# Mutating a minibinder against the GTPase Era

The target was the GTPase Era from Lactobacillus delbrueckii subsp. bulgaricus, and the binder was a 74-residue miniprotein. All structures and binding changes here were computed, not observed.

Target sequence: MGQTSKHKSGFVALVGRPNVGKSTLMNRLIGQKVAITSAKPQTTRNKISGIYTEDDMQVVFVDTPGIFKSHSDLDEYMDKASLSSLKDVDLVMFMVDAKEAGKGEEYVAGLLKDLDIPVFLVINKIDQVHPNELLPIIDSYQAVGKFAEFLPISARQGNGVDDLLKTLKDYLPEGPQYYASDEITDRPEYFVVAEMIREQILRLTDQEVPHSTAVWVDQMNQRINGKLQIDATIFVEKDGQKRIIIGQRGSMIKQIGMRSRKEIENLLGEKVNLKLWVKVRRDWRQDPAFLKSIGYDKKEL

Starting design: MTFLEKIALMKRLLREAEALPDEEAYDVADALTQRFIHLIFDTDDPEVEEEAAQFDAMYNDLMEKKGFYNDKWR

Computed backbone of the complex, before any changes:
């Protein structure tokens, strides 16, 4: 009986630093009724990161690569190009870390302030701060940005995630279910796994390979001997950085792989065989053609 | 082939790559390093780790000798 005229559907951009917990949130949502297929994005020019579907709401999460840049004149150019990815979205979720605030977050908050669509401030990792610290954090972001809602969450523990979903429903427009359950892509899991690997790299290398590292999941759609096969590529800008990632006697890459596999298995609930590649792509952060190629023609990498 | 036999072959190929033109030597070293990464993921064998240390040293020697850690080599 009649859900079609009251159904909410919208495109939501999830914006935030690579280590803010975007992948953790997406994986938790996957466990809450996200259907994933290899469907092509037919109603938006942005890459679809994941689709959350429930009886009367569908949220299509889209990828917004490159918004967090701060190191050069080309970073300003990339920031403007990244904002164009927001033309087709109904809402922006700006994710920040409860314990870490910086000039990059203030800059992005300022860019988002001029949008004609709702922006949610999603404050993640509240399990790592005292509750008395939340109001000052909210106040500090209110001073630099314009936000429709403030949503304290712990993506890891799940606190506040149900409230986030309920609030999203209030802001999403009426619309049909844009993607059938059998057309939904696996990209939320690809994104979560890539970010989990990148997080281990940042932790283990003590920021010696700072924001010049990207991780891309090449495939994770096969199971062999009961193990999910995951192929991922770590991109760095220089051979010296590749050396740091591999480490003496291969010790660093082995630690990265082992810790990543363990976290991925805990998150997905199944055994994983993880294969990693490390490739040098000089100045990939400042190469628009390369950035487009990993969104369009990944087969040849 | 065993892990030890694979590493032995990789060390030989890396040594032979020194005589190649720089772009080809780099590509061989890169491919061998990728295979090395995959080999060390699923083993804790101390003998394999000892051979891995030798491969790692040979790889570094090649990269330094050819100047491949300097971005301007190509």
């Amino acid at each position: 009986m009649g859900q079609t005229s009251k159904h909410k559907s919208g495109f939501v951009a999830l914006v935030g630093r690579p280590n803010v917990g975007k992948s953790t949130l997406m994986n938790r949502l996957i466990g809450q009724k996200v259907a994933i297929t290899s469907a092509k994005p037919q109603t938006t020019r942005n890459k679809i990161s994941g689709i959350y579907t429930e009886d009367d709401m569908q949220v299509v999460f889209v990828d917004t690569p490159g918004i967090f840049k701060s190191h050069s004149d080309l970073d300003e150019y990339m920031d403007k190009a990244s904002l164009s990815s927001l033309k087709d979205v109904d809402l922006v979720m700006f994710m920040v870390d409860a314990k870490e605030a910086g000039k990059g977050e203030e800059y992005v908050a300022g860019l988002l302030k001029d949008l004609d669509i709702p922006v949610f401030l999603v404050i993640n990792k509240i399990d790592q701060v005292h509750p008395n610290e939340l109001l000052p954090i909210i106040d500090s972001y209110q001073a630099v940005g314009k936000f429709a809602e403030f949503l304290p969450i712990s993506a890891r523990q799940g606190n506040g995630v149900d409230d986030l979903l309920k609030t999203l429903k209030d802001y999403l427009p009426e619309g049909p279910q844009y993607y059938a359950s059998d057309e939904i892509t696996d990209r939320p899991e690809y994104f979560v796994v890539a970010e989990m690997i990148r997080e281990q790299i940042l932790r283990l290398t003590d920021q010696e390979v700072p924001h010049s590292t990207a991780v891309w999941v090449d495939q994770m759609n096969q199971r062999i001997n009961g193990k999910l096969q995951i192929d991922a590529t770590i991109f760095v800008e220089k051979d010296g950085q590749k050396r740091i990632i591999i480490g003496q006697r291969g010790s660093m890459i082995k630690q990265i792989g082992m810790r990543s596999r363990k976290e991925i298995e805990n998150l997905l609930g199944e055994k994983v065989n993880l294969k990693l590649w490390v490739k040098v792509r000089r100045d990939w952060r400042q190469d628009p053609a390369f950035l487009k190629s990993i969104g369009y023609d990944k087969k040849e990498l | 082939m065993t892990f030890l036999e694979k590493i032995a072959l990789m060390k030989r190929l890396l040594r032979e790559a020194e005589a190649l033109p720089d772009e080809e030597a780099y590509d061989v070293a890169d491919a061998l390093t990728q295979r090395f990464i995959h080999l060390i993921f699923d083993t804790d064998d101390p003998e394999v780790e000892e051979e891995a240390a030798q491969f790692d040293a040979m790889y570094n020697d090649l990269m330094e000798k050819k100047g491949f850690y300097n971005d301007k080599w190509r």

Residues numbered up to 74 belong to the binder, and higher numbers to the target. The binder's second helix laid Phe36, Ile37, Ile40 and Phe41 against a surface around target Ile246, Gly250 and Ile253, while Gln34 and His38 hydrogen-bonded to the backbone of a target strand. Acidic side chains from the second and third helices and the loops met the target's lysines and arginines. The starting design served as the first running best.

## Design 1

Thr43 to Asp with Arg74 to Trp yielded a binder predicted to grip the target far less firmly than the running best. Asp43 kept the backbone hydrogen bond to Lys254, and Trp74 engaged Asp239 and Arg282. However, Phe36, Ile37 and Phe41 each lost a packing contact, which may have outweighed that gain.

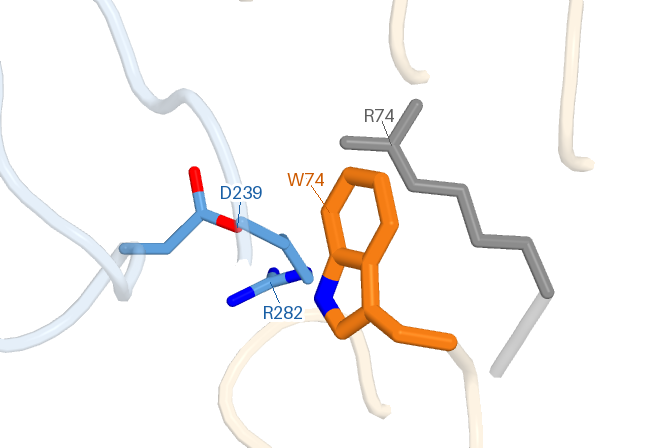
Arg74 to Trp near Asp239 and Arg282, with the old side chain gray, the new one orange and target residues blue. The close-ups each come from a single predicted structure, whose polar contacts are dashed; the text follows the consensus of the predictions, so the two can differ.

## Design 2

The change was Phe36 to Arg, and the computed verdict was strongly destabilizing for binding. The ring had rested on Arg249 and Gly250, whereas arginine hydrogen-bonded to the Arg249 backbone. Glu49 and Asp56 lost their salt bridges, though Glu64 gained one. Positive charge probably suited this basic patch poorly.

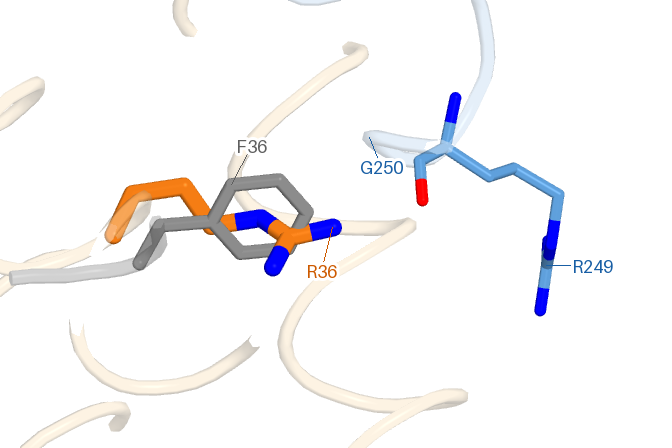
Phe36 to Arg beside target Arg249 and Gly250.

## Design 3

Here Asp30 to Leu and Asn60 to Tyr were examined. Predicted binding was greatly diminished, and no reliable placement emerged. Leucine could not replace Asp30's salt bridge to Lys242, and tyrosine added bulk where Asn60 had grazed Arg243. Either could have contributed.

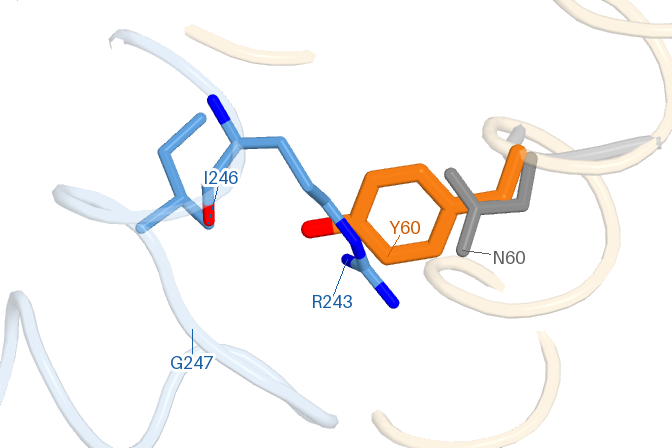
Asn60 to Tyr, laid onto the earlier pose, near target Arg243, Ile246 and Gly247.

## Design 4

The Ala53 to Pro variant looked like a much worse binder than the running best in the prediction. Ala53 had packed against Arg249, but the variant's position on the target was uncertain. Proline lacks a backbone amide hydrogen and likely disrupted the third helix.

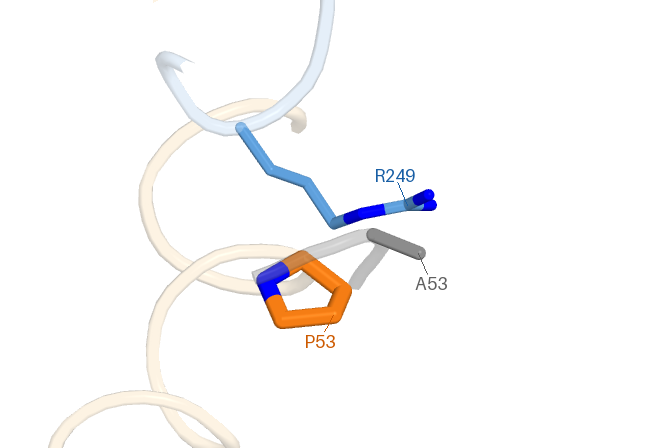
Ala53 to Pro beside target Arg249.

## Design 5

His38 to Tyr with Asp42 to Asn yielded a binder expected to hold the target less firmly. His38 had touched Lys275 and Trp277 and hydrogen-bonded to the Leu276 backbone. Tyr38 made no lasting contact, nor did either residue at 42. Losing the histidine's hold on the strand was the plausible cost.

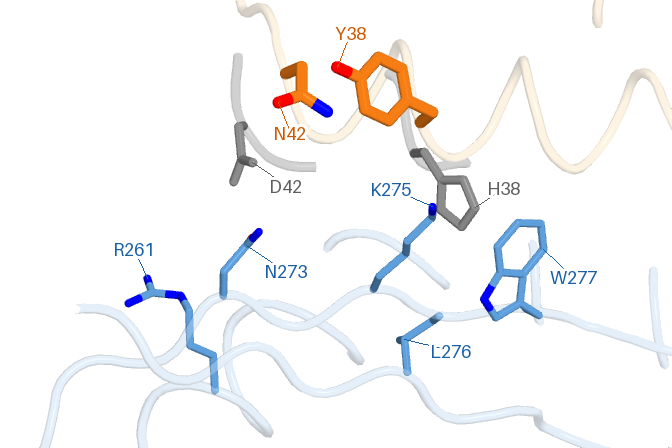
His38 to Tyr and Asp42 to Asn near target Arg261, Lys275, Leu276 and Trp277.

## Design 6

This variant combined Ile40 to Lys with Arg74 to Lys, and was computed to be strongly destabilizing for binding. It found no dependable pose. Arg74 had only brushed Arg282, so the likelier cause was a charge replacing Ile40's nonpolar contact with Gly250.

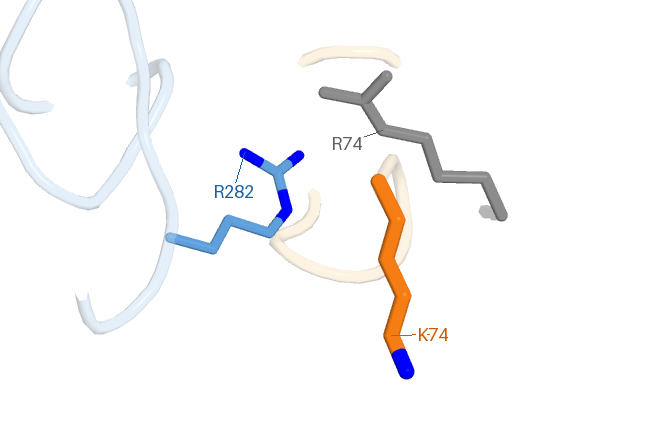
Arg74 to Lys, laid onto the earlier pose, near target Arg282.

## Design 7

Asp42 to Glu was examined next. It enhanced predicted binding and became the running best. Neither side chain touched the target consistently, and Phe41 lost its contact with Leu276, so the contacts did not explain the gain. Glutamate's greater preference for helices may have helped.

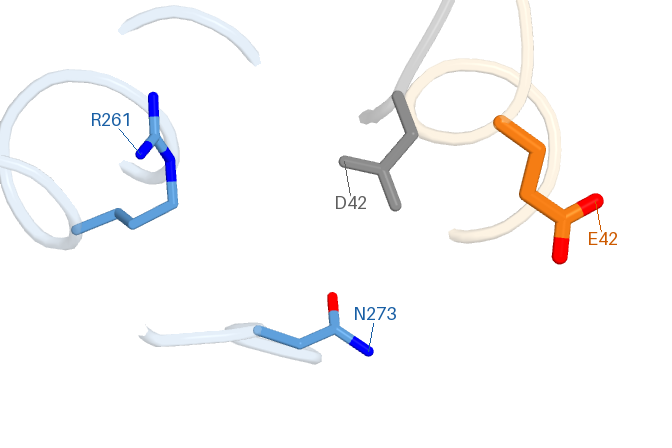
Asp42 to Glu near target Arg261 and Asn273.

## Design 8

With Asp56 to Tyr and Asn60 to Tyr, the modelled binder looked worse than the running best. Tyr56 packed against Ile246, Arg249 and Gly250, while Tyr60 kept contact with Arg243 and hydrogen-bonded to the Gly247 backbone. The pose shifted, and Phe36 and Ile40 left Gly250. The new contacts apparently did not repay this and the loss of Asp56's salt bridge to Arg243.

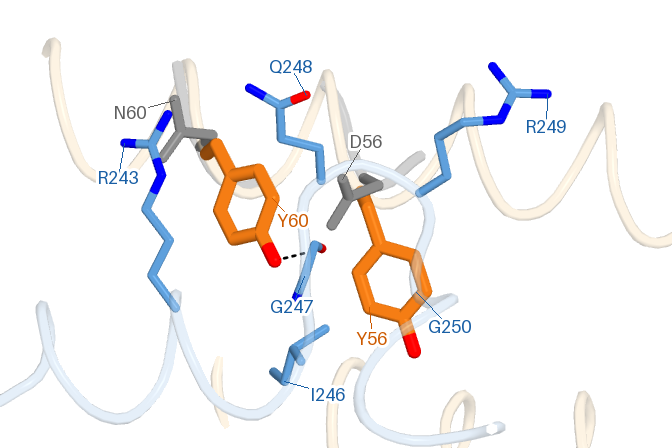
Asp56 to Tyr and Asn60 to Tyr near target Arg243, Ile246, Gly247, Arg249 and Gly250.

## Design 9

His38 to Tyr with Phe41 to Trp gave a binder predicted to grip far less firmly. Tyr38 retained only the Lys275 contact. Trp41 left Ile253, reached Met258 and hydrogen-bonded to the Leu274 backbone. The binder shifted, perhaps to accommodate the larger rings.

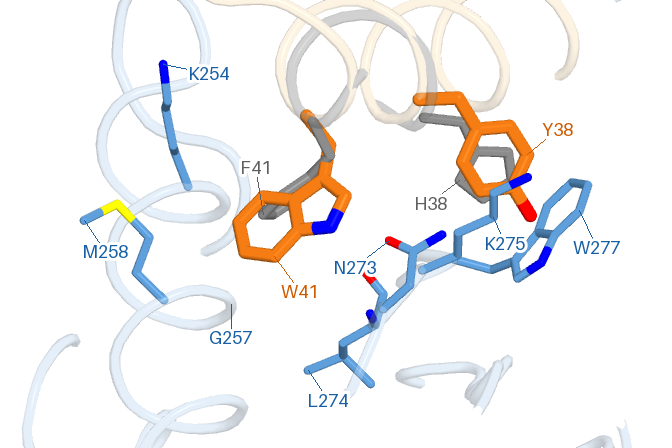
Phe41 to Trp and His38 to Tyr near target Lys254, Met258, Leu274 and Lys275, with the old binder laid onto the new pose.

## Design 10

The mutations were Tyr26 to Lys and Asn60 to Pro, and the computed verdict was strongly destabilizing for binding. No trustworthy pose remained. Tyr26 had packed on and hydrogen-bonded to Asp239, and Asn60 had touched Arg243. Losing the ring or placing proline within a helix could each have been responsible.

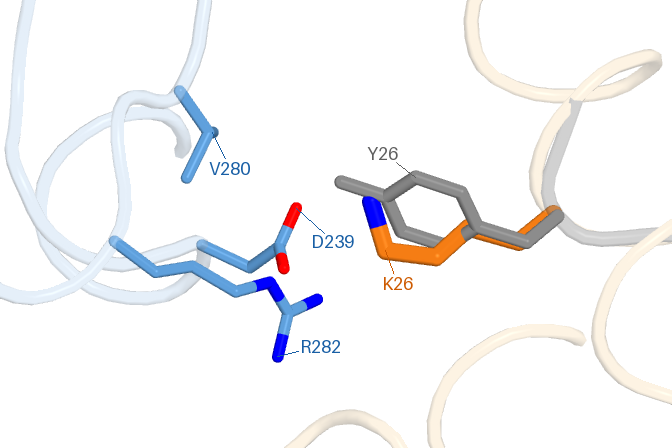
Tyr26 to Lys, laid onto the earlier pose, near target Asp239, Val280 and Arg282.

## Design 11

Here Asn60 to Asp was examined, and predicted binding fell sharply. Packing against Arg243 became a salt bridge, but Glu49 lost its bridge to Lys254, and Phe36 and Ile37 each lost a contact. Asp56 already paired with Arg243, so another acid nearby may have added little while unsettling the fit.

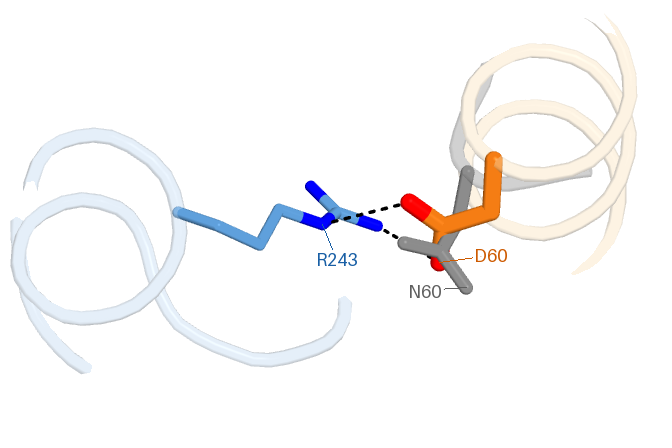
Asn60 to Asp beside target Arg243.

## Design 12

The variant carrying Asp30 to Asn and Asp71 to Trp looked like a worse binder in the prediction. Asn30 reduced the Lys242 salt bridge to a hydrogen bond and touched Gln286. Trp71 gave up the pairing with Lys238 and made no stable contact. The pose moved, plausibly because both charged anchors were gone.

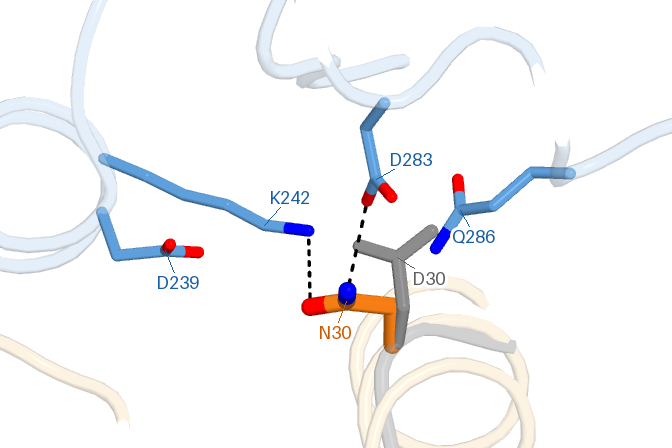
Asp30 to Asn near target Asp239, Lys242 and Gln286, with the old binder laid onto the new pose.

## Design 13

Tyr26 to Asn with Tyr59 to His yielded a binder expected to grip much less firmly. The shorter Asn26 hardly reached Asp239, and His59 lost a marginal contact with Arg243. Binder Asp30 also came close to Asp239, where like charges probably repelled.

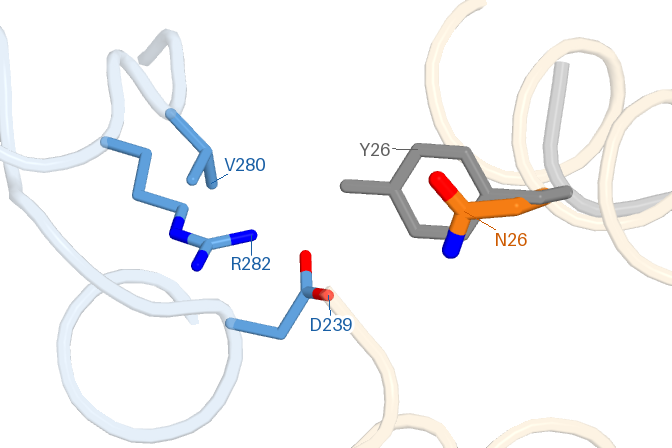
Tyr26 to Asn near target Asp239, Val280 and Arg282.

## Design 14

This variant paired Arg35 to Glu with Phe41 to Met. The computed verdict was stabilizing for binding, and it became the running best. Met41 packed on Leu276 in place of the ring's contacts with Ile253, Lys254 and Gly257, and Thr43's backbone bonded to Lys254. Position 35 made no sustained contact before or after. Methionine's flexibility or a more negative charge facing this basic site could have helped.

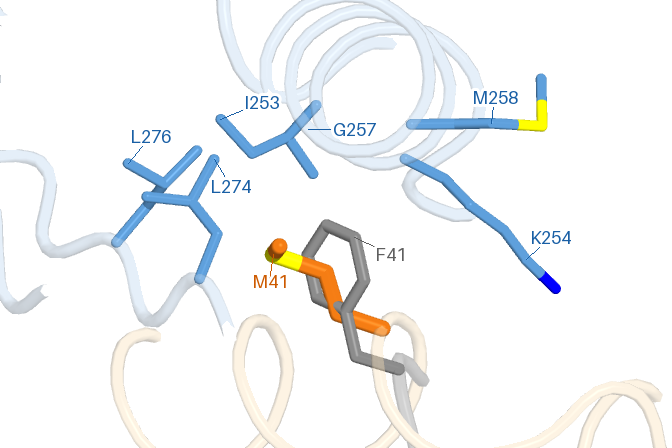
Phe41 to Met near target Ile253, Lys254, Gly257 and Leu276.

## Design 15

Thr33 to Ile and Asp44 to Asn were examined together. Predicted binding was enhanced, making this the running best. Thr33 had only skimmed Lys242 and Ile246, whereas Ile33 packed on Ile246. Asn44 held Lys254 by a hydrogen bond instead of a salt bridge, and Ile40 and Asn60 lost their packing. The new hydrophobic contact was a plausible benefit, though neither mutation was tested alone.

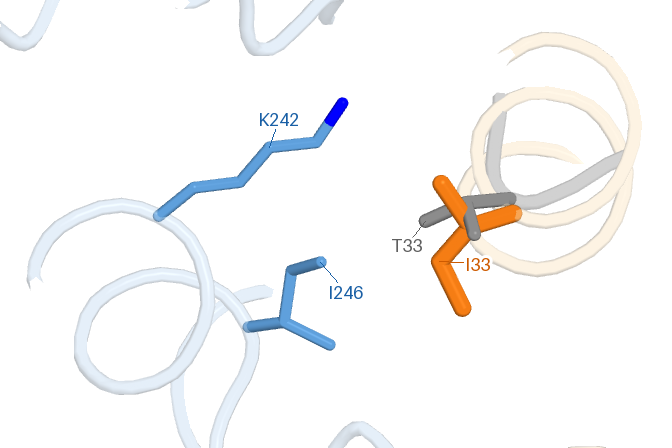
Thr33 to Ile beside target Lys242 and Ile246.

## Design 16

With Gln34 to Phe and His38 to Trp, the modelled binder looked far worse than the running best. Both rings packed along the strand, but the hydrogen bonds to the Leu276 and Val278 backbone vanished. The pose shifted and Ile37 left Val278, suggesting that those bonds had helped position the helix.

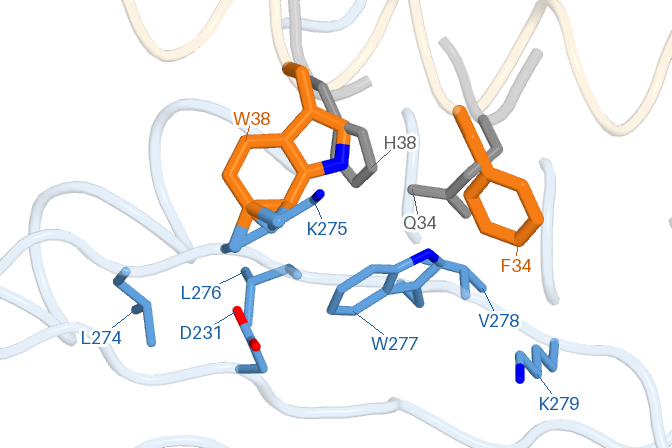
His38 to Trp and Gln34 to Phe along target Lys275, Leu276, Trp277 and Val278.

## Design 17

Phe36 to Arg with Tyr59 to Leu gave a binder predicted to hold far less firmly. Arg36 scarcely met Arg249, and Leu59 had no persistent contact. Ile40 gained packing, but Ile33 and Met41 lost theirs. As in design 2, arginine seemed a poor substitute for the ring.

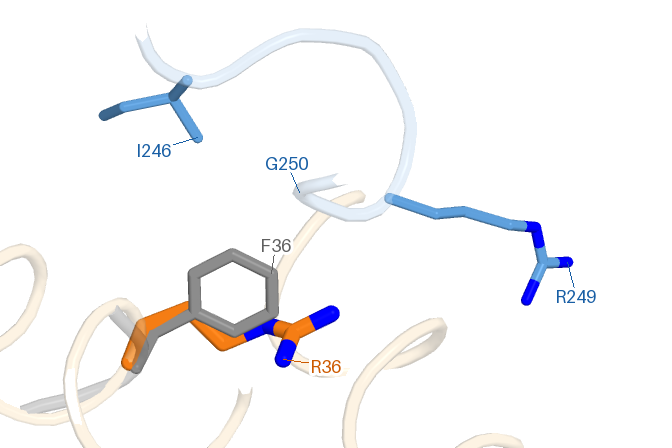
Phe36 to Arg near target Ile246, Arg249 and Gly250.

## The final design

Design 15 was the best overall, with a confidently modelled interface and far better predicted binding than the start. It carried Thr33 to Ile, Arg35 to Glu, Phe41 to Met, Asp42 to Glu and Asp44 to Asn.

Final sequence: MTFLEKIALMKRLLREAEALPDEEAYDVADALIQEFIHLIMETNDPEVEEEAAQFDAMYNDLMEKKGFYNDKWR

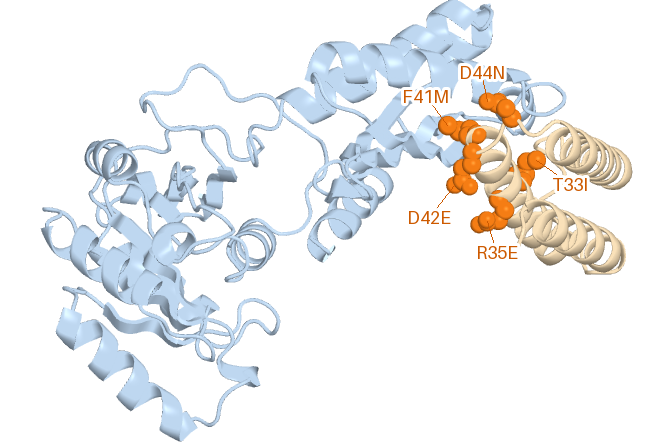
The final complex, with the target pale blue, the binder pale orange and the mutated side chains as orange spheres.

## What the target wants

The predictions favored a nonpolar face on the second helix: Ile33 and Ile37 against Ile246, Phe36 over Arg249 and Gly250, and Met41 on Leu276. Beside it, they favored polar side chains able to bond to the strand's backbone, as Gln34 and His38 did, and a tyrosine at 26 reaching Asp239.

Around the rim, the preferred design paired Asp30 with Lys242, Glu49 with Lys254, Asp56 with Arg243 and Asp71 with Arg282. More acid was not always favored, since neutral asparagine was preferred at 60 and tolerated at 44.

The predictions argued against positive charge at 36 or 40, proline in the third helix, and large rings at 34, 38, 56 or 60. Apart from Arg36 and Pro53, those warnings rest on paired mutations and are less certain.